# Mutating an antibody Fv against a cytosolic protein from Bacillaceae

The target, a cytosolic protein from Bacillaceae: MKIVDEIYAMYRNVLRGDEEDILALVMGLFLDHSREDLLAMIQGLSKEELLQMVTLYTYQLLRLKLSREGMGDPPDKDEQALRRFH

The starting Fv, with heavy (H:) and light (L:) chains each numbered sequentially: VH: EVQLVQSGAEVKKPGESLKISCQAFGYTFTLRLIEWIRQMPGQGLEWIGLILPWGSNANYNENFKGQATLSADKSSSTAYLQWSSLKASDTAMYFCARPKGSDGPGILLGYWGQGTMVTVSS VL: DVVMTQTPLSLPVTPGEPASISCTSGQSLVDSFGYTLLHWYLQKPGQSPKLLIYKVSNRASGVPDRFSGSGSGTDFTLKISRVEAEDVGVYFCSQGLQLPLTFGQGTKLEIK

Predicted complex (target, then binder):
């Protein structure tokens, strides 16, 4: 994905490979985007990219629900940080 | 509303160190980059570096490596610029700034501190 | 580093007349979404820089419509249709695509 290459090129010297640092950077880059801004960004994605995005999002939400119902392993800290957007 | 408030003007002698602060208000401090910019008298703008306060990860302009150190205190929502072994040529206005944050991975400096004048003289 | 070149460096203008400032980047400023990350800041006397025009042609909040930006590729222009006394200050172009962030040298606009 072109945006990932741009983030890497621009911010690689801020990234230390720590999952929390990566998530914090990505969250900060997009937190002030309006709904319209976010929709504009995904308009250029292929069907395969959109399917992957919807699938990963749905998978994470289902895992969280299963964990709350006592039917699965607790999510790790990176997954917990991501879920704070829900 | 987003606001960056910097510490007051300082007068220094060559060889001394500097530590100026930039306190943030009105947003989630730990998740936004803080940029530092220098402006020597009557001259243009020079980017010093940036910090992500979450993990205190910093990136520096090569011209200022070894002189500038960026840090952040999450509990007080304050970023710091430290400058070691000041020279007369380090006399400048020092600004902190924050990206607007609505333009993808690029940087657009939407919010600026009021500046801290640092004078280095014998 | 992306070199940003600004002309003129000094711009004396009679009030009511137009003004134009040129900015050239050493390379393309287009991001993966097709936006051009060329921005203009105005530093009025005794003040911090403030965002004036972003992404080539978009006026920041509160900026009068006498200010306009244009350009493509690596060549960009800021225009003031009728200069007023409050427009005095230093204008900087900047690129936001790569680190280090880089700025033009500044154009000092003065009233004749």

Every structure and effect on binding described here is a computed prediction, not a laboratory measurement.

## The CDR-H3, CDR-L1 and CDR-H1 contacts

Applied to the starting design, our first template, H:glycine 101 to isoleucine with L:phenylalanine 33 to proline is predicted to disfavor binding. In the template, the backbone of H:Gly101 hydrogen-bonds to target His33, and L:Phe33 rests against target Ile3 and Met41. The variant cannot be placed reliably. Isoleucine may restrict CDR-H3, while proline removes an aromatic surface from CDR-L1; either could be responsible.

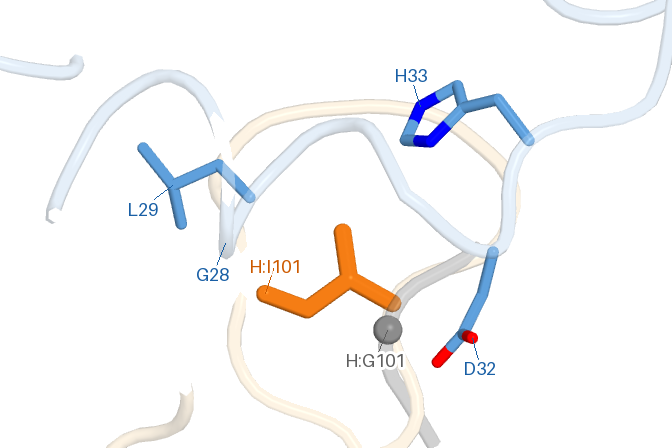
H:Gly101 to isoleucine near target Asp32 and His33, with the old side chain gray, the new one orange and target residues blue. In every panel, a dashed line is a polar contact in that particular model; the description keeps to bonds found in a majority of the models.

After H:leucine 31 to phenylalanine with H:aspartate 103 to glutamate, predicted binding remains comparable. In CDR-H1, the ring keeps leucine's contact with target Ala24 but loses that with target Leu31. Either acid in CDR-H3 only grazes target His33. Both mutations preserve the original chemistry, and the template stays.

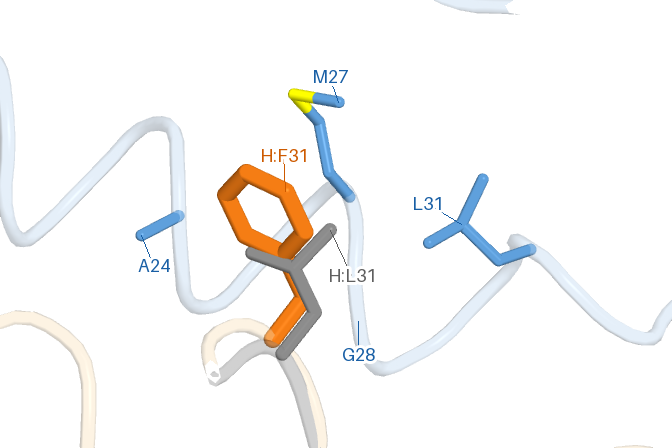
H:Leu31 to phenylalanine beside target Ala24, Met27 and Leu31.

The predicted effect of H:leucine 31 to lysine with H:arginine 32 to tyrosine is weaker binding. Both original residues lie against target Leu31, and the arginine forms a salt bridge with target Asp32. No dependable pose emerges, but putting charge on a hydrophobic patch while removing it opposite an acid could explain the decline.

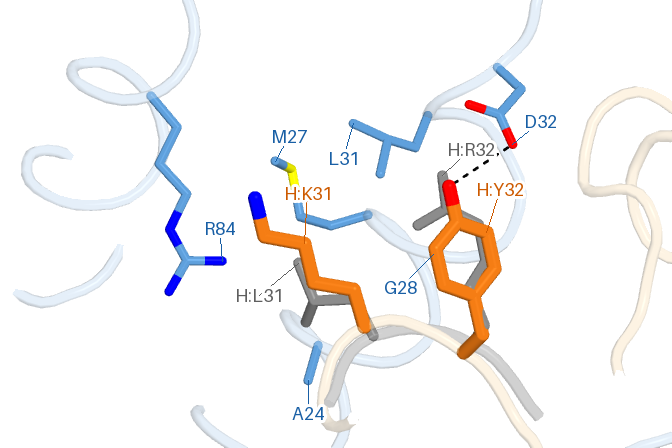
H:Leu31 to lysine and H:Arg32 to tyrosine near target Ala24, Leu31 and Asp32.

Next comes H:proline 105 to alanine in CDR-H3, and the computed verdict is neutral. Packing shifts from target Ile3 and Ile7 to Glu6 and Ile7, while the backbone hydrogen bond to target Tyr11 survives. Nearby, H:Gly101 gains a bond to target Asp32, and H:Ile107 reaches target Tyr11. The proline ring seems dispensable, but the template is unchanged.

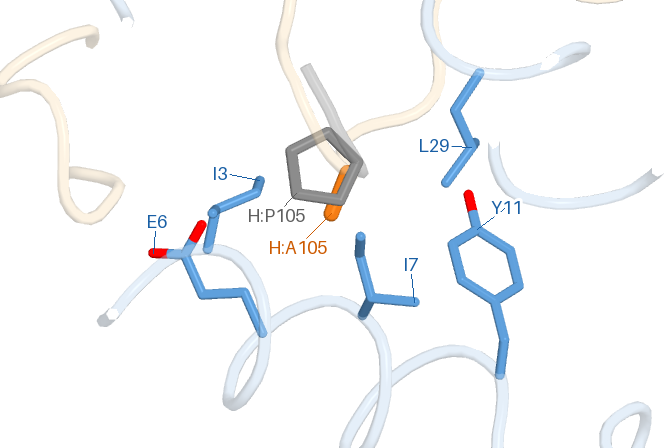
H:Pro105 to alanine among target Ile3, Glu6, Ile7 and Tyr11.

## CDR-H2 and the CDR-H3 tip

Applied to the template, H:leucine 52 to methionine with H:asparagine 59 to tyrosine disfavors binding in the prediction. The leucine normally covers target Ala24 and Leu25, and the asparagine meets target Asn13. Longer side chains may crowd this CDR-H2 surface, although there is no trustworthy pose to confirm it.

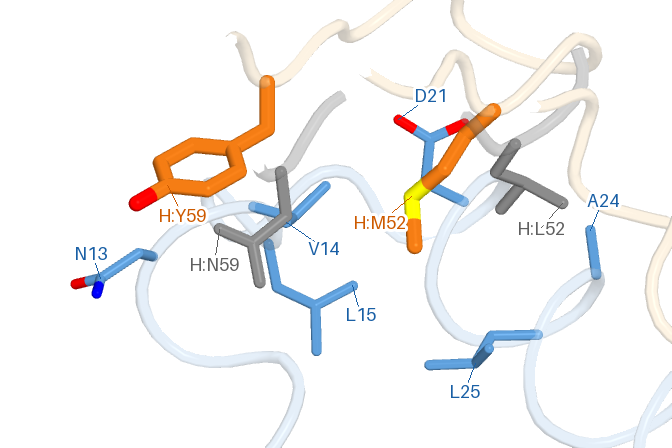
H:Leu52 to methionine and H:Asn59 to tyrosine near target Asn13, Ala24 and Leu25.

After H:tryptophan 54 to leucine with H:proline 105 to alanine, modelled binding improves. The tryptophan contacted target Ala24, whereas leucine also reaches Glu20. H:Leu52 and H:Gly55 now engage target Asp21, and H:Leu33 meets target Leu25, although H:Gly101 loses its bond to target His33. The alanine makes the same contacts as when it was neutral alone, which points to the leucine or the combination. Perhaps the smaller side chain lets CDR-H2 settle closer. Both mutations enter the template.

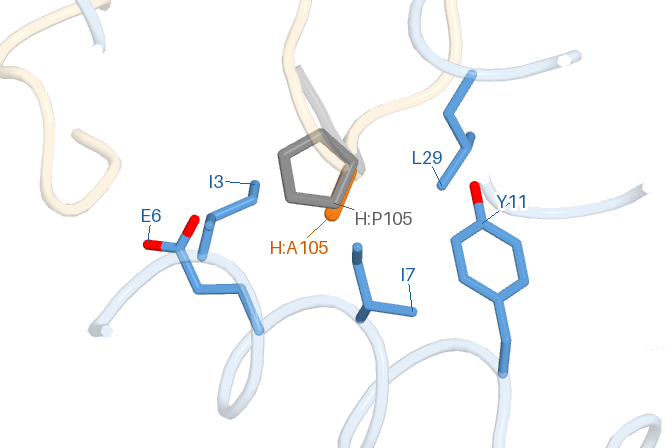
H:Pro105 to alanine beside target Glu6, Ile7 and Tyr11.

## The light chain and its heavy-chain neighbors

The expected effect of L:serine 32 to tyrosine is that binding gets weaker. The ring spreads across target Met1, Lys2 and Ile3, and the backbone still bonds to target Glu6, but serine's side-chain hydrogen bond to that glutamate disappears. H:Ser102 and H:Gly104 also lose contacts with target His33. Extra packing apparently does not repay a well-placed hydroxyl.

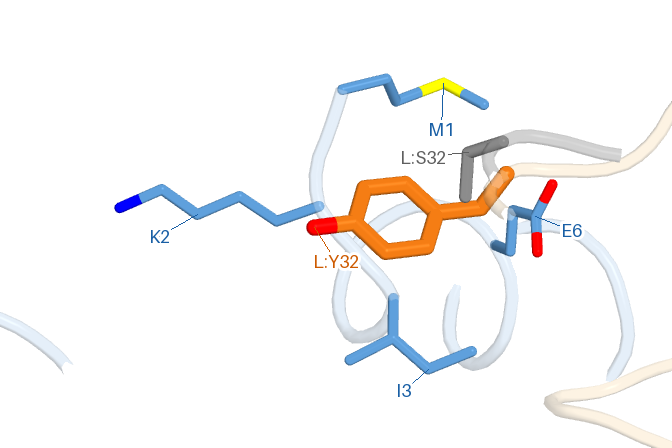
L:Ser32 to tyrosine near target Met1, Lys2, Ile3 and Glu6.

For H:isoleucine 107 to leucine with L:proline 100 to serine, the computed verdict is strongly destabilizing. The isoleucine sits on target Met10 and Tyr11, while the proline has no consistent target contact but may shape CDR-L3. With no reliable pose, we cannot separate altered packing from lost loop support.

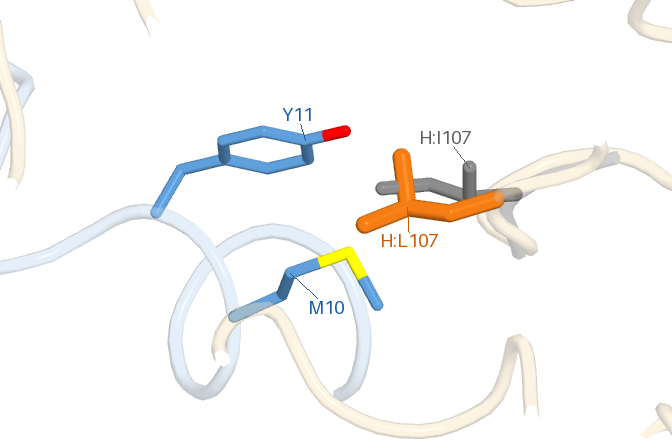
H:Ile107 to leucine beside target Met10 and Tyr11.

Applied to the template, L:tyrosine 35 to methionine is predicted to disfavor binding. The tyrosine only brushes target Asp37 and Ala40, and methionine makes no lasting contact at all. H:Ser102 also slips off target His33. A rigid ring may support this CDR-L1 edge better than a flexible chain.

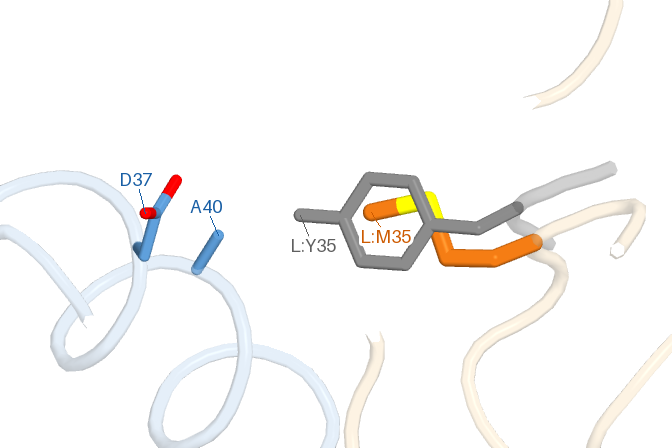
L:Tyr35 to methionine near target Asp37 and Ala40.

## The CDR-H2 rim and CDR-L1

After H:serine 56 to threonine with H:alanine 58 to tyrosine, predicted binding deteriorates sharply. The serine skims target Arg16, and the alanine skims target Asn13 and Val14. Such light contacts do not explain the loss, and the variant's placement is uncertain. Added bulk might disturb the intervening H:Asn57, which hydrogen-bonds to the target.

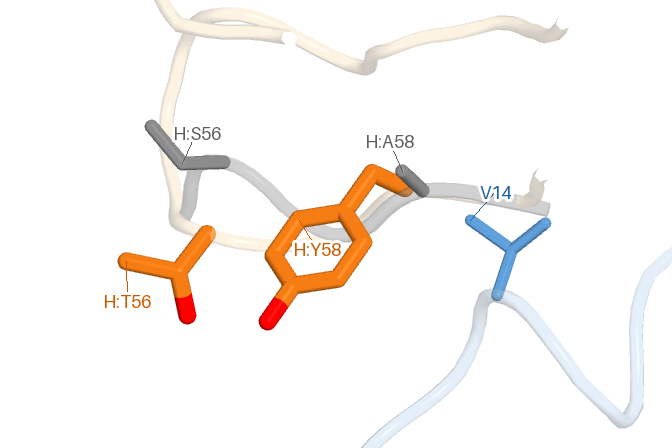
H:Ser56 to threonine and H:Ala58 to tyrosine near target Val14.

The modelled effect of H:alanine 58 to proline with L:serine 32 to aspartate is much weaker binding. Again there is no credible pose. Proline could distort the backbone beside target Asn13 and Val14, and aspartate would confront target Glu6 with a like charge where serine offered a hydrogen bond.

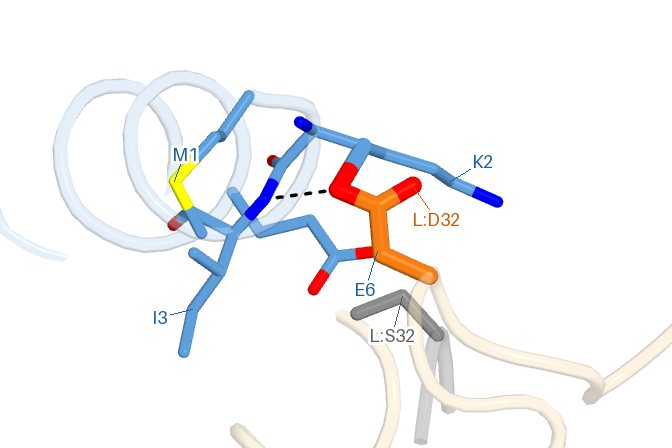
L:Ser32 to aspartate near target Lys2 and Glu6.

## The loops around target Asp32, His33 and Tyr11

For H:glycine 104 to serine, the computed verdict is destabilizing. Glycine's backbone bond to target His33 is lost, and serine only grazes target Ile3 and Glu6. H:Ser102 trades packing on that histidine for a backbone bond, while H:Asp103 approaches the like-charged target Asp37. The loop may need a conformation that glycine adopts most easily.

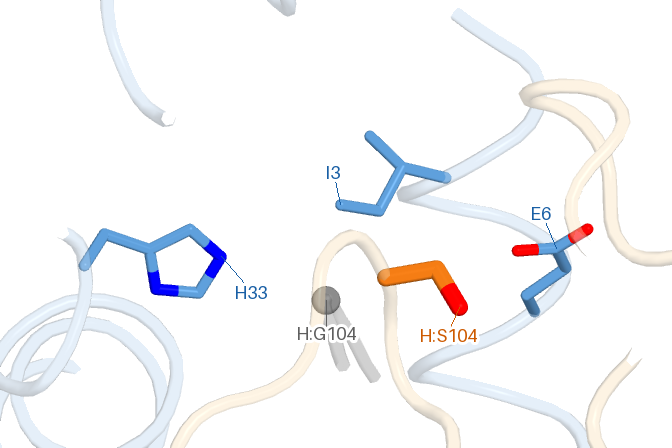
H:Gly104 to serine near target Ile3, Glu6 and His33.

Applied to the template, H:arginine 32 to tyrosine with L:glycine 96 to serine is expected to disfavor binding strongly. Tyrosine packs against target Gly28, Leu31 and Asp32 and hydrogen-bonds to the aspartate, but arginine's salt bridge and its bond to the Gly28 backbone are gone. Either CDR-L3 residue only skims target Met10. Both variants with this tyrosine decline, suggesting that the charge matters, though neither isolates it.

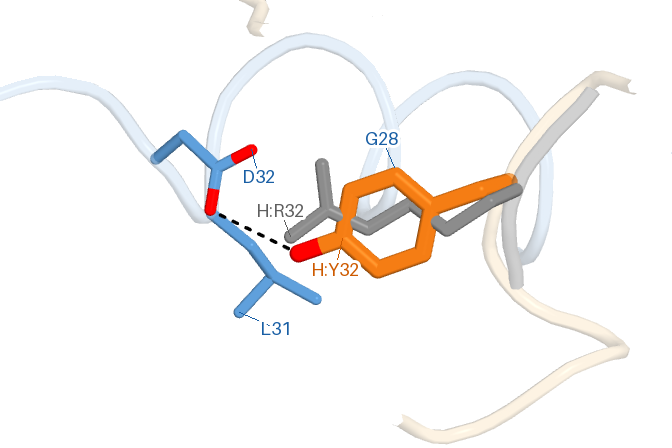
H:Arg32 to tyrosine against target Gly28, Leu31 and Asp32.

After H:glycine 106 to serine with H:isoleucine 107 to leucine, modelled binding deteriorates greatly. Leucine retains the packing on target Met10 and Tyr11, and serine brushes only Tyr11 where glycine brushed both. These small differences do not account for the drop. Both variants with this leucine fare poorly, so isoleucine's shape may matter, but each carries another mutation.

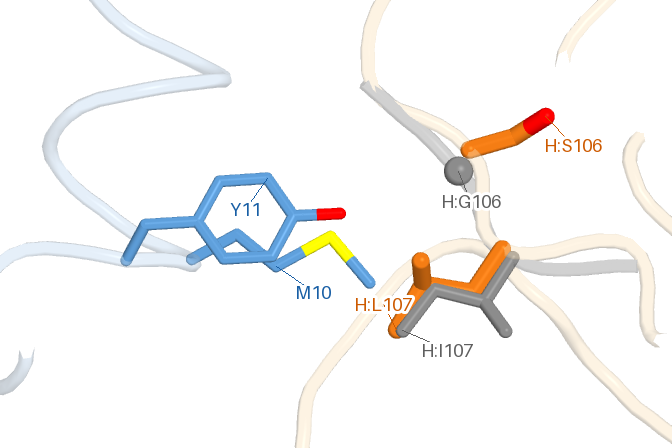
H:Gly106 to serine and H:Ile107 to leucine beside target Met10 and Tyr11.

The predicted effect of H:proline 99 to arginine with H:alanine 105 to phenylalanine is far weaker binding. The proline hardly meets target Asp32, whereas the alanine nestles against target Glu6 and Ile7 and bonds through its backbone to Tyr11. No convincing pose results. A site that accepts proline or alanine may lack room for phenylalanine, and replacing H:Pro99 could reshape CDR-H3.

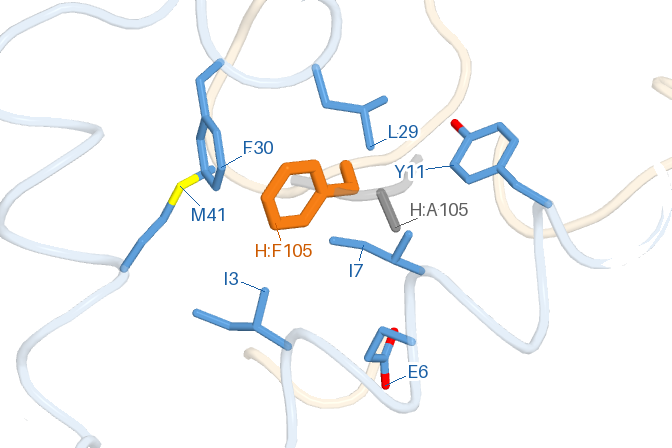
H:Ala105 to phenylalanine among target Ile3, Ile7, Tyr11 and Phe30.

## CDR-L1 and CDR-H3 near target Met41

For L:tyrosine 35 to phenylalanine, the computed verdict is stabilizing. Where tyrosine only brushed target Asp37 and Ala40, phenylalanine packs against Asp37 and Met41. H:Gly101 gains backbone bonds with target Asp32 and His33, although H:Ser102 and H:Leu31 lose some packing. Together with the methionine result, this suggests that the site wants a ring, which seats better without the hydroxyl. This variant becomes the template.

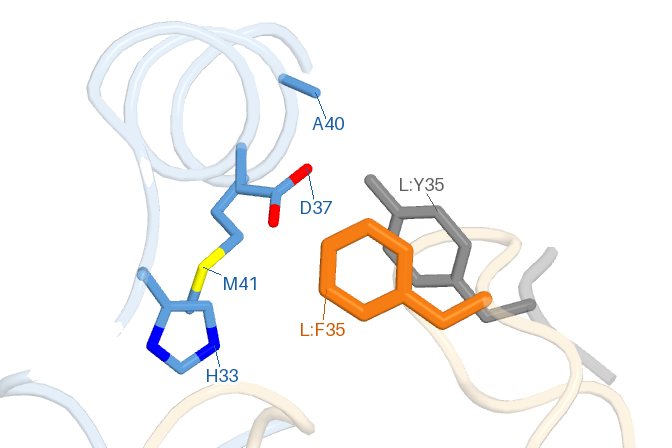
L:Tyr35 to phenylalanine near target Asp37, Ala40 and Met41.

Applied to this template, H:aspartate 103 to alanine with L:phenylalanine 33 to histidine is predicted to favor binding. Histidine keeps the packing on target Ile3 and Met41 and adds a hydrogen bond to the Met41 backbone. Alanine preserves the backbone bond to target His33 while removing a charge that could repel target Asp37. H:Ser102 and L:Phe35 now pack against target His33, while H:Asn57 releases target Arg16. Either mutation could supply the gain, and both are kept.

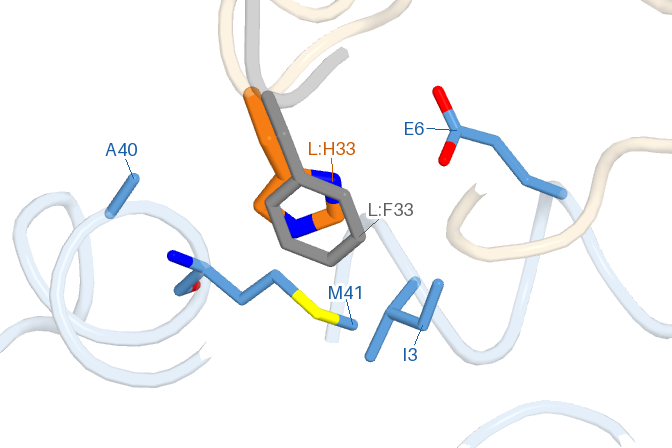
L:Phe33 to histidine beside target Ile3 and Met41.

## What the target wants

The best design overall carries H:Leu54, H:Ala103, H:Ala105, L:His33 and L:Phe35. It is predicted to bind far better than the start, with moderate confidence in the modelled interface.

Its sequence: VH: EVQLVQSGAEVKKPGESLKISCQAFGYTFTLRLIEWIRQMPGQGLEWIGLILPLGSNANYNENFKGQATLSADKSSSTAYLQWSSLKASDTAMYFCARPKGSAGAGILLGYWGQGTMVTVSS VL: DVVMTQTPLSLPVTPGEPASISCTSGQSLVDSHGFTLLHWYLQKPGQSPKLLIYKVSNRASGVPDRFSGSGSGTDFTLKISRVEAEDVGVYFCSQGLQLPLTFGQGTKLEIK

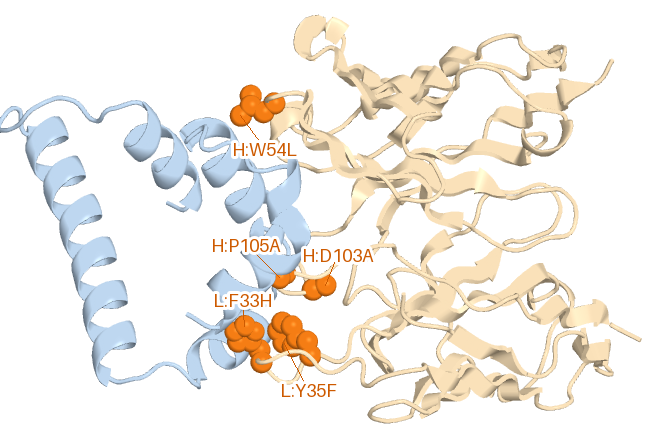
The final complex, with the target pale blue, the binder pale orange and side chains that differ from the start as orange spheres.

The predictions favor positive charge from H:Arg32 and H:Arg98 opposite target Asp32, and small residues from H:Gly101 to H:Ala105, whose backbone bonds to target Asp32, His33 and Tyr11. They favor keeping H:Ile107 on target Met10 and Tyr11, with leucines at H:52 and H:54 along target Glu20 and Asp21 and H:Asn57 bonding to Val14 and Asp21.

On the light chain, they favor the small hydroxyl of L:Ser32 at target Glu6, a ring that can hydrogen-bond at L:33, and a nonpolar ring at L:35, both rings against target Met41.

They argue against replacing the CDR-H3 glycines, adding bulk at H:105 or the CDR-H2 rim, introducing loop prolines, and placing acids near target Glu6 or Asp37. Most of these cautions rest on paired mutations, so they are less certain than the single-mutation lessons at H:104, L:32 and L:35.